# Fitting a nanobody to a DUF2288 surface

A binder at this site must cover greasy side chains while also accommodating the charges and polar groups around them. The target, a DUF2288 domain-containing protein from Denitrificimonas caeni, presents methionine, isoleucine and tryptophan close to aspartate and lysine. All structures here are computed, and each change in binding reflects a model's assessment of the interface rather than a measurement.

Target sequence: MSNEISDLYAQLLGQTARMSWAEIMPIFAKGMVLWVASDQDLVAVAEQIINDDKKTISALMQQKALHNLQDEQALDFQQRDPELWAVVVAPWLIVQERQNTTSH

Starting nanobody: QVQLVESGGGLVQPGRSLRLSCAASGYTSRYLLMAWYRQAPGKQRELVASILAGGSPDYADSVKGRFTISRDNGKNTVYLQMNSLKPEDTAVYYCNVDYSDYWGQGTQVTVSS

Modelled complex:
């Protein structure tokens, strides 16, 4: 059971892509970027938002593991240009920084 | 930053209804979570109801079946329909978005005969 993935998860995984800060910045300027902490599964969080999983999403937000991207973070991303991965869950772009670990 | 403006409170008799509204304005075009809290004198602020952007609500046990939370994503506005009001619902009601540190002035709800 824990090894099975849903059709939605697989679809979201295939829609997850690396994006530069330059590509993300216009979306951030519109207030449409959500940030996910690096210790979370980005695709799982996207699925939970689509499924409107109130218990899980509320817990992530209370832990500060999911929130709107903040100005201080955006400035940091602009300066460092780190490896960022993103998936769309309309109207948001959900973004996570990878910690220099290869995920292939 | 966000500005939060609550409205719709008042003095009503037990068993009556009120509808609260809260408009959120700021740079964020949509909030993932919108919520209502309340605070009675001498008590801690407590969560009353919350609603995710997809429409899934959650309620405190004390209000289930009587209160309904809803939101208009296009207006960044959250509502609380409060039916069958009881004296213990008397409080200042506050909205909040995304667990932010920003709060409005609140709206007073008083339920008394």
């Amino acid at each position: 059971m824990s090894n099975e993935i849903s059709d939605l998860y697989a679809q979201l995984l295939g829609q997850t892509a690396r994006m530069s800060w330059a590509e993300i910045m216009p979306i951030f300027a519109k207030g449409m970027v959500l940030w996910v902490a690096s210790d979370q599964d980005l695709v799982a969080v996207a699925e939970q938002i689509i499924n409107d999983d109130k218990k899980t999403i509320s817990a992530l937000m209370q832990q500060k593991a999911l929130h709107n991207l903040q100005d201080e973070q955006a400035l940091d991303f602009q300066q460092r240009d780190p490896e960022l991965w993103a998936v769309v869950v309309a109207p948001w772009l959900i973004v996570q920084e990878r910690q220099n670990t290869t995920s292939h | 930053q966000v500005q939060l403006v609550e409205s719709g409170g008042g003095l009503v008799q037990p068993g009556r209804s009120l509808r609260l509204s809260c408009a959120a304005s700021g740079y964020t075009s949509r909030y993932l979570l919108m919520a209502w809290y309340r605070q009675a004198p001498g008590k801690q602020r407590e969560l009353v109801a919350s609603i995710l952007a997809g429409g899934s609500p959650d309620y405190a046990d004390s209000v289930k079946g009587r209160f309904t939370i809803s939101r208009d994503n296009g207006k960044n506005t959250v509502y609380l329909q409060m039916n069958s009001l009881k004296p213990e619902d008397t409080a200042v009601y506050y909205c909040n978005v995304d667990y932010s540190d920003y709060w409005g002035q609140g709206t007073q709800v008083t339920v008394s005969s």

Numbering runs sequentially along each chain, without an antibody scheme. Swaps always belong to the binder, whose binding loops are CDR1, CDR2 and CDR3.

## P57W, D58W and Y99L

Put simply, P57W, D58W and Y99L are predicted to make the starting binder stick much less tightly. In CDR2, Pro57 grazes target Lys54 and Asp58 rests against it, while Tyr99 in CDR3 lies on target Met61 and Gln62. The variant cannot be placed reliably, so its contacts are unknown. Adjacent tryptophans may crowd the lysine, but the starting design stays without any one swap taking the blame.

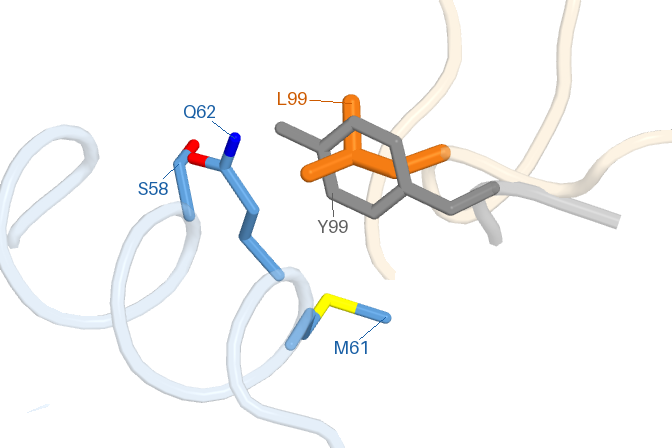
Y99L near target Ser58, Met61 and Gln62, with the old side chain gray, the new one orange and target residues blue. Throughout, dashed lines are the polar contacts of just the one model drawn; the description keeps to bonds found in a majority of the models.

## R30S, L32I and Y99S

Here R30S, L32I and Y99S raise predicted binding. In CDR1, Arg30 lies against target Pro91 and Trp92; serine keeps the tryptophan contact and hydrogen-bonds to the backbone of target Gly31. Ile32 retains target Met61 and Trp92 but trades Ile57 and Leu66 for Ile49. Ser99 leaves target Met61 and hydrogen-bonds to target Ser58.

The small hydroxyl side chains plausibly fit the polar rim well, although binder Gly54 and Gly55 lose their backbone bonds to target Asp52. All three swaps carry forward.

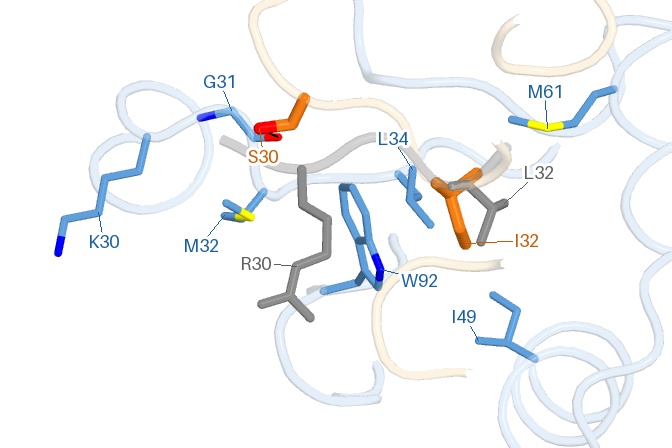
L32I and R30S near target Gly31, Ile49, Met61 and Trp92.

## Y31F, D98N and S99Y

Predicted affinity following Y31F, D98N and S99Y turns out far lower, and the model finds no dependable arrangement. Tyr31 only brushes target Trp92, Asp98 touches target Met61, and Ser99 bonds to target Ser58. The starting design accommodates Tyr99, so its return is not an obvious explanation on its own. The swaps are dropped.

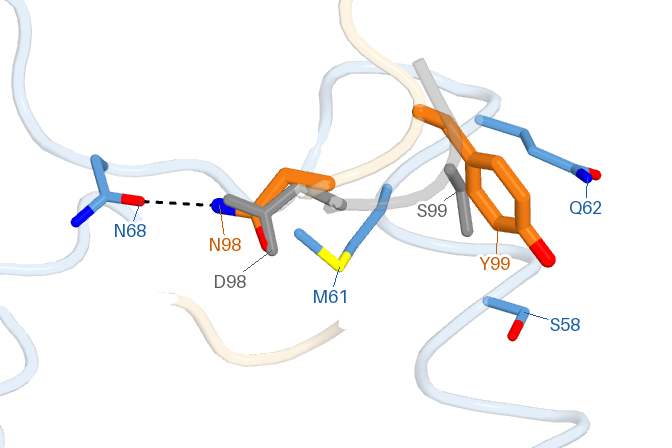
S99Y and D98N near target Ser58, Met61, Gln62 and Asn68.

## I51L and A53S

Introduced into this binder, I51L and A53S are a predicted improvement for binding. Position 51 in CDR2 skims target Lys54 with either side chain. Ser53 keeps alanine's contact with target Trp92 and adds a hydrogen bond to it, while binder Asp58 gains a salt bridge to target Lys54. These polar pairings may explain the gain, and both swaps join the best design so far.

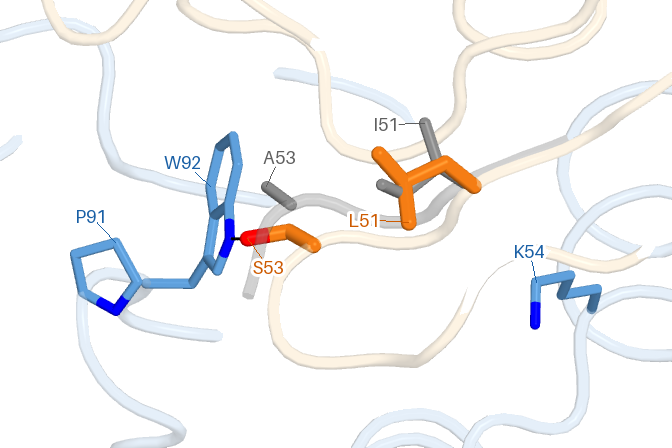
A53S and I51L near target Lys54, Pro91 and Trp92.

## G55K and S99F

G55K and S99F yield a binder expected to grip much less firmly than the best design so far. Gly55 hardly meets target Asp52, whereas lysine reaches it and hydrogen-bonds to the backbone of target Ile50. Phe99 lies against target Ser58 and Gln62 but cannot supply serine's hydrogen bond, and binder Ser53 loses its bond to target Trp92. New contacts need not repay what they displace, and neither swap is kept.

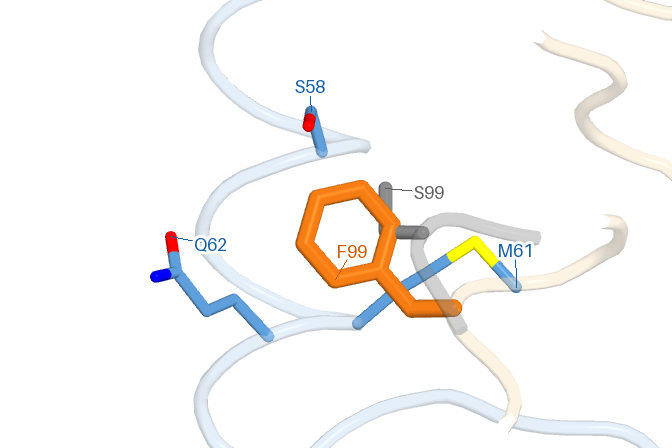
S99F near target Ser58, Met61 and Gln62.

## T28I, S30N and S50I

T28I, S30N and S50I are likely beneficial for binding, relative to the best design so far. Thr28 grazes target Gly31, and isoleucine has no lasting contact. Asn30 keeps a backbone hydrogen bond to target Asn68 and stays against Gly31, but gives up serine's bond to that glycine and its contacts with target Met32 and Trp92.

Ile50 settles against target Lys54, which serine scarcely reaches. A lysine's stalk is hydrocarbon, so a nonpolar neighbor makes chemical sense. Binder Leu33 also regains target Met61, while binder Ser53 loses its hydrogen bond. The three swaps carry forward together.

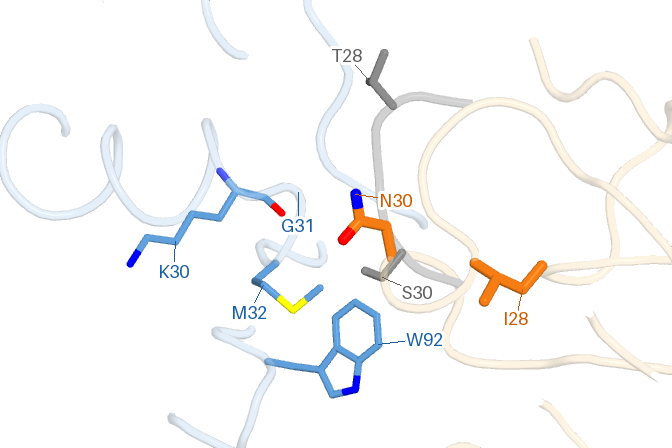
S30N and T28I near target Lys30, Gly31, Met32 and Trp92.

## S56A and D98S

Put simply, S56A and D98S make this binder stick less tightly in the prediction. Ala56 preserves the backbone hydrogen bonds to target Asp52 and Lys54, and Ser98 still touches target Met61. The visible loss lies elsewhere, in the salt bridge from binder Asp58 to target Lys54, which may contribute to the decline. Both swaps are set aside.

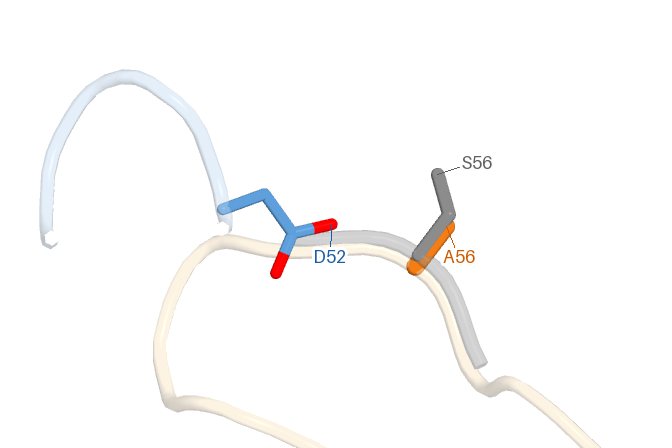
S56A beside target Asp52.

## N30S, P57A and D98N

Here N30S, P57A and D98N sharply lower predicted binding, leaving no trustworthy model of the complex. Beforehand, Asn30 meets target Gly31 and Asn68, Pro57 grazes target Lys54, and Asp98 touches target Met61. Serine at 30 works in earlier designs, so suspicion leans toward losing proline's rigidity or aspartate's charge, though neither is tested alone. Nothing carries forward.

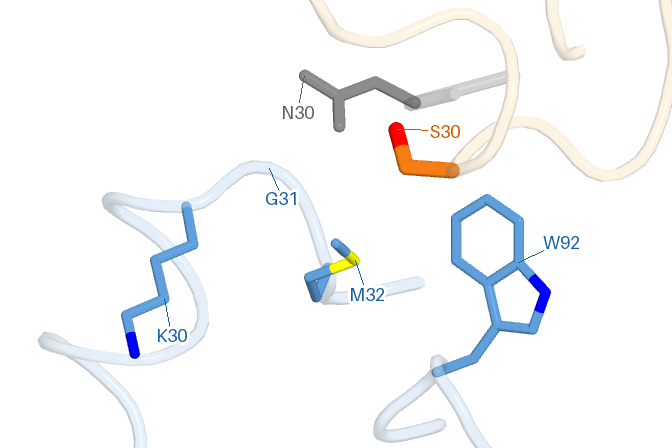
N30S near target Lys30, Gly31, Met32 and Trp92.

## S29G and L52D

Modelled affinity following S29G and L52D turns out much lower. Position 29 remains at the fringe of target Met32 and Trp92. Binder Leu52, however, nestles among target Ile49, Asp52, Lys54 and Ile57. Aspartate abandons both isoleucines and puts a negative charge beside target Asp52, and binder Ser56 loses its backbone bond to that residue. Repulsion and lost nonpolar contact probably both matter, and the pair is discarded.

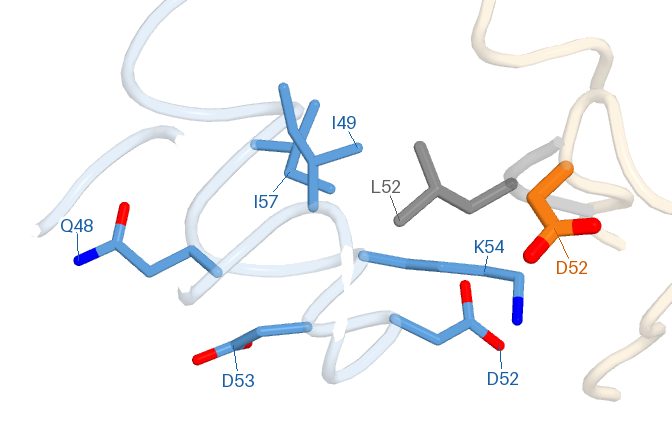
L52D near target Ile49, Asp52, Lys54 and Ile57.

## L33G and L52K

Introduced into this binder, L33G and L52K are a major predicted setback, with no reliable placement on the target. Glycine removes the side chain that covers target Ser58 and Met61. Lysine at 52 might complement target Asp52, but it also brings charge toward the target's isoleucines and Lys54. Either could be costly, and both leucines stay.

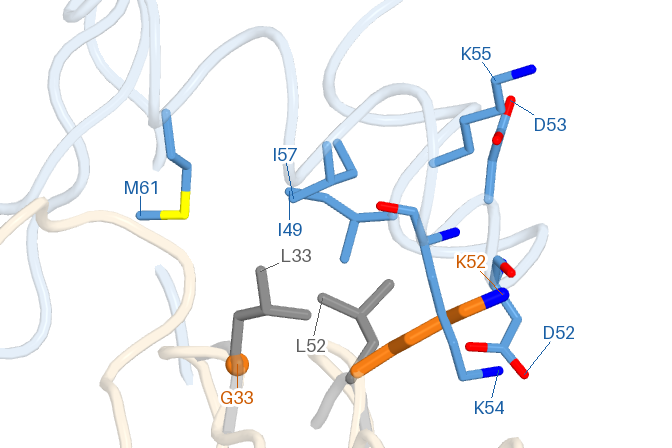
L52K and L33G, laid onto the earlier design's pose, near target Ile49, Asp52, Lys54, Ile57 and Met61.

## S56H, D58Q and D98V

S56H, D58Q and D98V yield a binder expected to grip far less firmly than the best design so far. Its position is too uncertain to read contacts from. Histidine adds bulk where the binder's backbone bonds to target Asp52 and Lys54, glutamine cannot form a salt bridge with that lysine, and valine removes a charge beside target Met61. The causes cannot be separated, and the swaps are dropped.

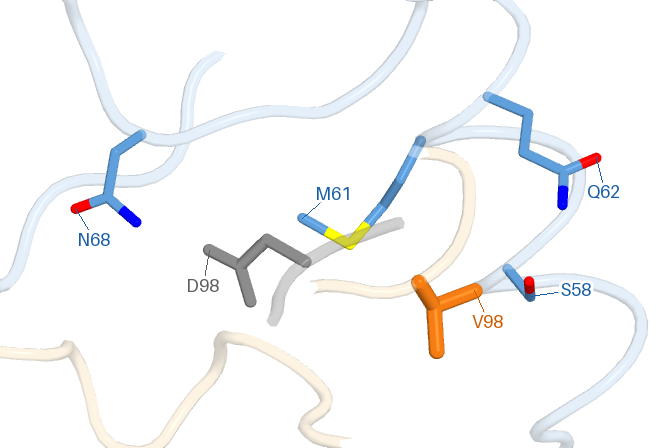
D98V, laid onto the earlier design's pose, near target Ser58, Met61, Gln62 and Asn68.

## N30W, I50E and S99T

N30W, I50E and S99T are likely very detrimental to binding. Trp30 exchanges target Gly31 and Asn68 for Met32 and Trp92. Glu50 touches target Lys54 without forming a salt bridge, and Thr99, despite its hydroxyl, loses serine's hydrogen bonds to target Ser58. Binder Leu33 also parts from target Met61, and binder Leu52 from target Ile49, suggesting a disturbed nonpolar core. None is retained.

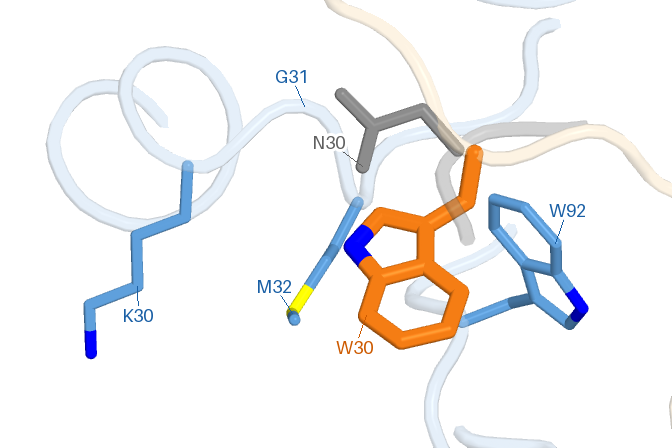
N30W near target Lys30, Gly31, Met32 and Trp92.

## I32F, I50S and L52I

Put simply, I32F, I50S and L52I are predicted to make this binder stick much less tightly. Phe32 extends its reach to target Leu34 and Ile57, but Ser50 withdraws from target Lys54 and Ile52 keeps only target Asp52. Binder Asp58 loses its salt bridge too. Isoleucine branches closer to the backbone than leucine, so shape may matter as much as greasiness at 52. The best design so far stands.

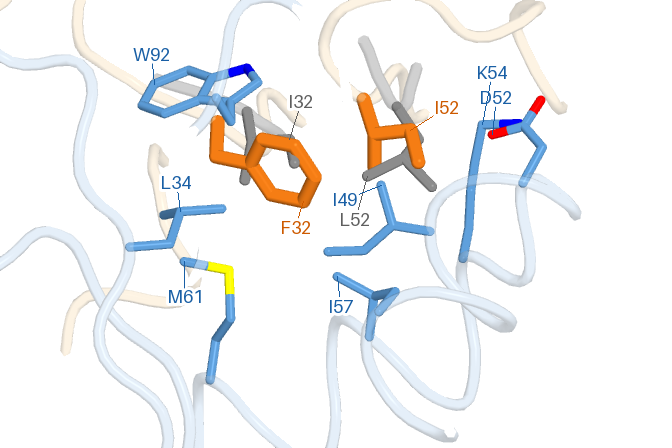
I32F and L52I near target Leu34, Ile49, Asp52, Ile57, Met61 and Trp92.

## N30Y and I32P

Here N30Y and I32P greatly lower predicted binding. Tyr30, like tryptophan, moves onto target Met32 and Trp92 and loses the backbone bond to target Asn68. Pro32 keeps target Met61 and Trp92 but trades Ile49 for Leu34, and binder Leu52 also loses target Ile49. A bulky ring and a constrained backbone may reshape CDR1, and neither is adopted.

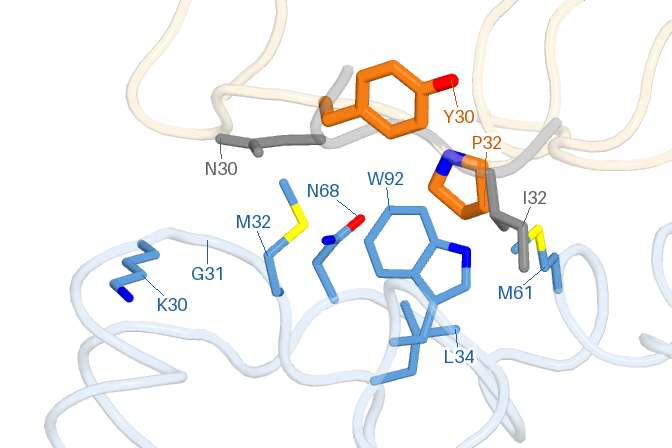
N30Y and I32P near target Gly31, Met32, Leu34, Asn68 and Trp92.

## D58E and S99A

Predicted affinity following D58E and S99A turns out about unchanged. Glu58 touches target Lys54 without the salt bridge, and Ala99 keeps target Met61 and Gln62 without bonding to target Ser58. These polar links therefore look dispensable here, which cautions against blaming earlier declines on their loss alone. With no clear gain, the best design so far stays.

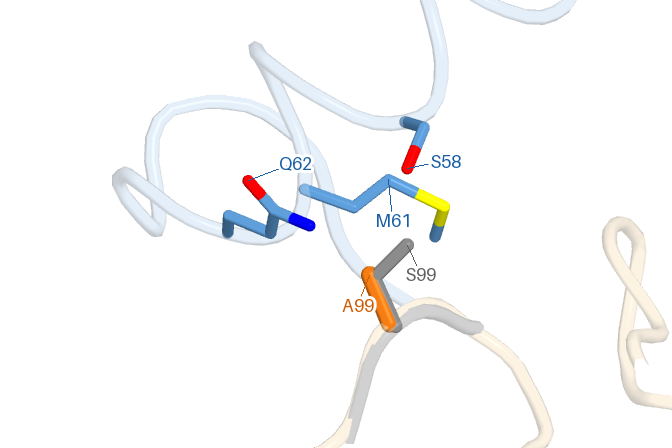
S99A near target Ser58, Met61 and Gln62.

## Y31F, I32V and S56T

Introduced into this binder, Y31F, I32V and S56T are a setback for computed binding. Phe31 remains marginal to target Trp92, while Thr56 keeps the backbone bonds and adds a hydrogen bond to target Asp52. The shorter Val32 touches target Leu34 instead of Ile49, a plausible cost that these combined swaps cannot confirm. They are not kept.

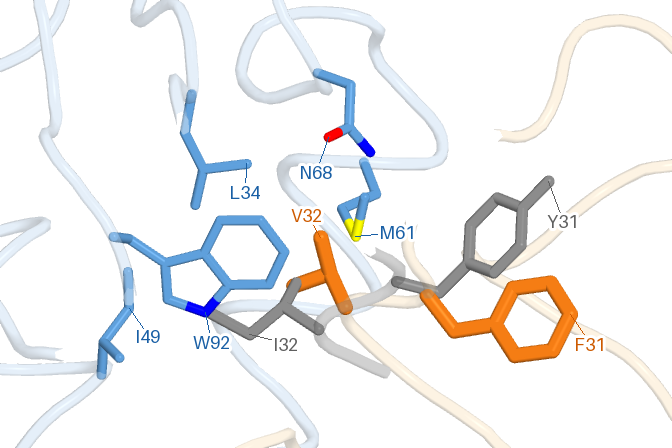
I32V and Y31F near target Leu34, Ile49, Met61 and Trp92.

## I50S and S99Y

I50S and S99Y yield a binder expected to grip far less firmly than the best design so far. Ser50 scarcely reaches target Lys54, and Tyr99 keeps target Met61 and Gln62 but loses the bonds to target Ser58. Since alanine at 99 is tolerated without those bonds, tyrosine's bulk or the missing isoleucine seems the likelier cause. Both reversions are dropped.

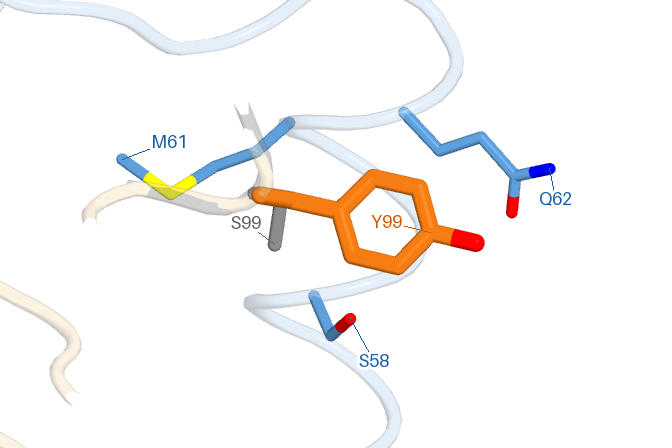
S99Y near target Ser58, Met61 and Gln62.

## What this target wants

The best design overall is the variant that introduces T28I, S30N and S50I, and it also carries L32I, I51L, A53S and Y99S. Its interface is confidently modelled, and its predicted binding is far better than the start's.

Final nanobody: QVQLVESGGGLVQPGRSLRLSCAASGYISNYILMAWYRQAPGKQRELVAILLSGGSPDYADSVKGRFTISRDNGKNTVYLQMNSLKPEDTAVYYCNVDSSDYWGQGTQVTVSS

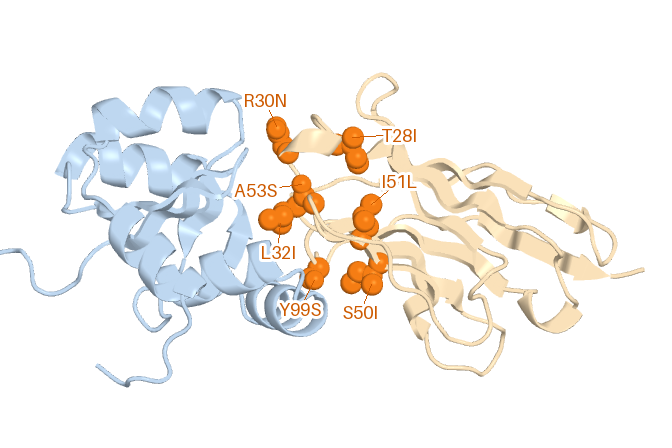
The final complex, with the target pale blue, the binder pale orange and side chains that differ from the start as orange spheres.

The predictions favor a core of medium-sized aliphatic side chains. Binder Ile32 covers target Ile49, Met61 and Trp92, binder Leu33 covers target Ser58 and Met61, and binder Leu52 reaches target Ile49 and Ile57. Target Lys54 suits a nonpolar Ile50 and an acidic residue at binder position 58.

Around that core, they favor compact residues. Binder Asn30 and Ser56 hold backbone bonds to target Asn68 and to target Asp52 and Lys54, respectively, and serine or alanine fits at 99. Binder Asp98 beside target Met61 is worth keeping, since every variant replacing it fares worse, while binder Asp101 forms a salt bridge with target Lys64.

The predictions discourage charge or altered branching at binder position 52, large rings at 30 and 99, and stripping down the side chains at 33 and 50. Because the swaps always arrive in groups, these preferences are inferences about combinations rather than verdicts on single residues.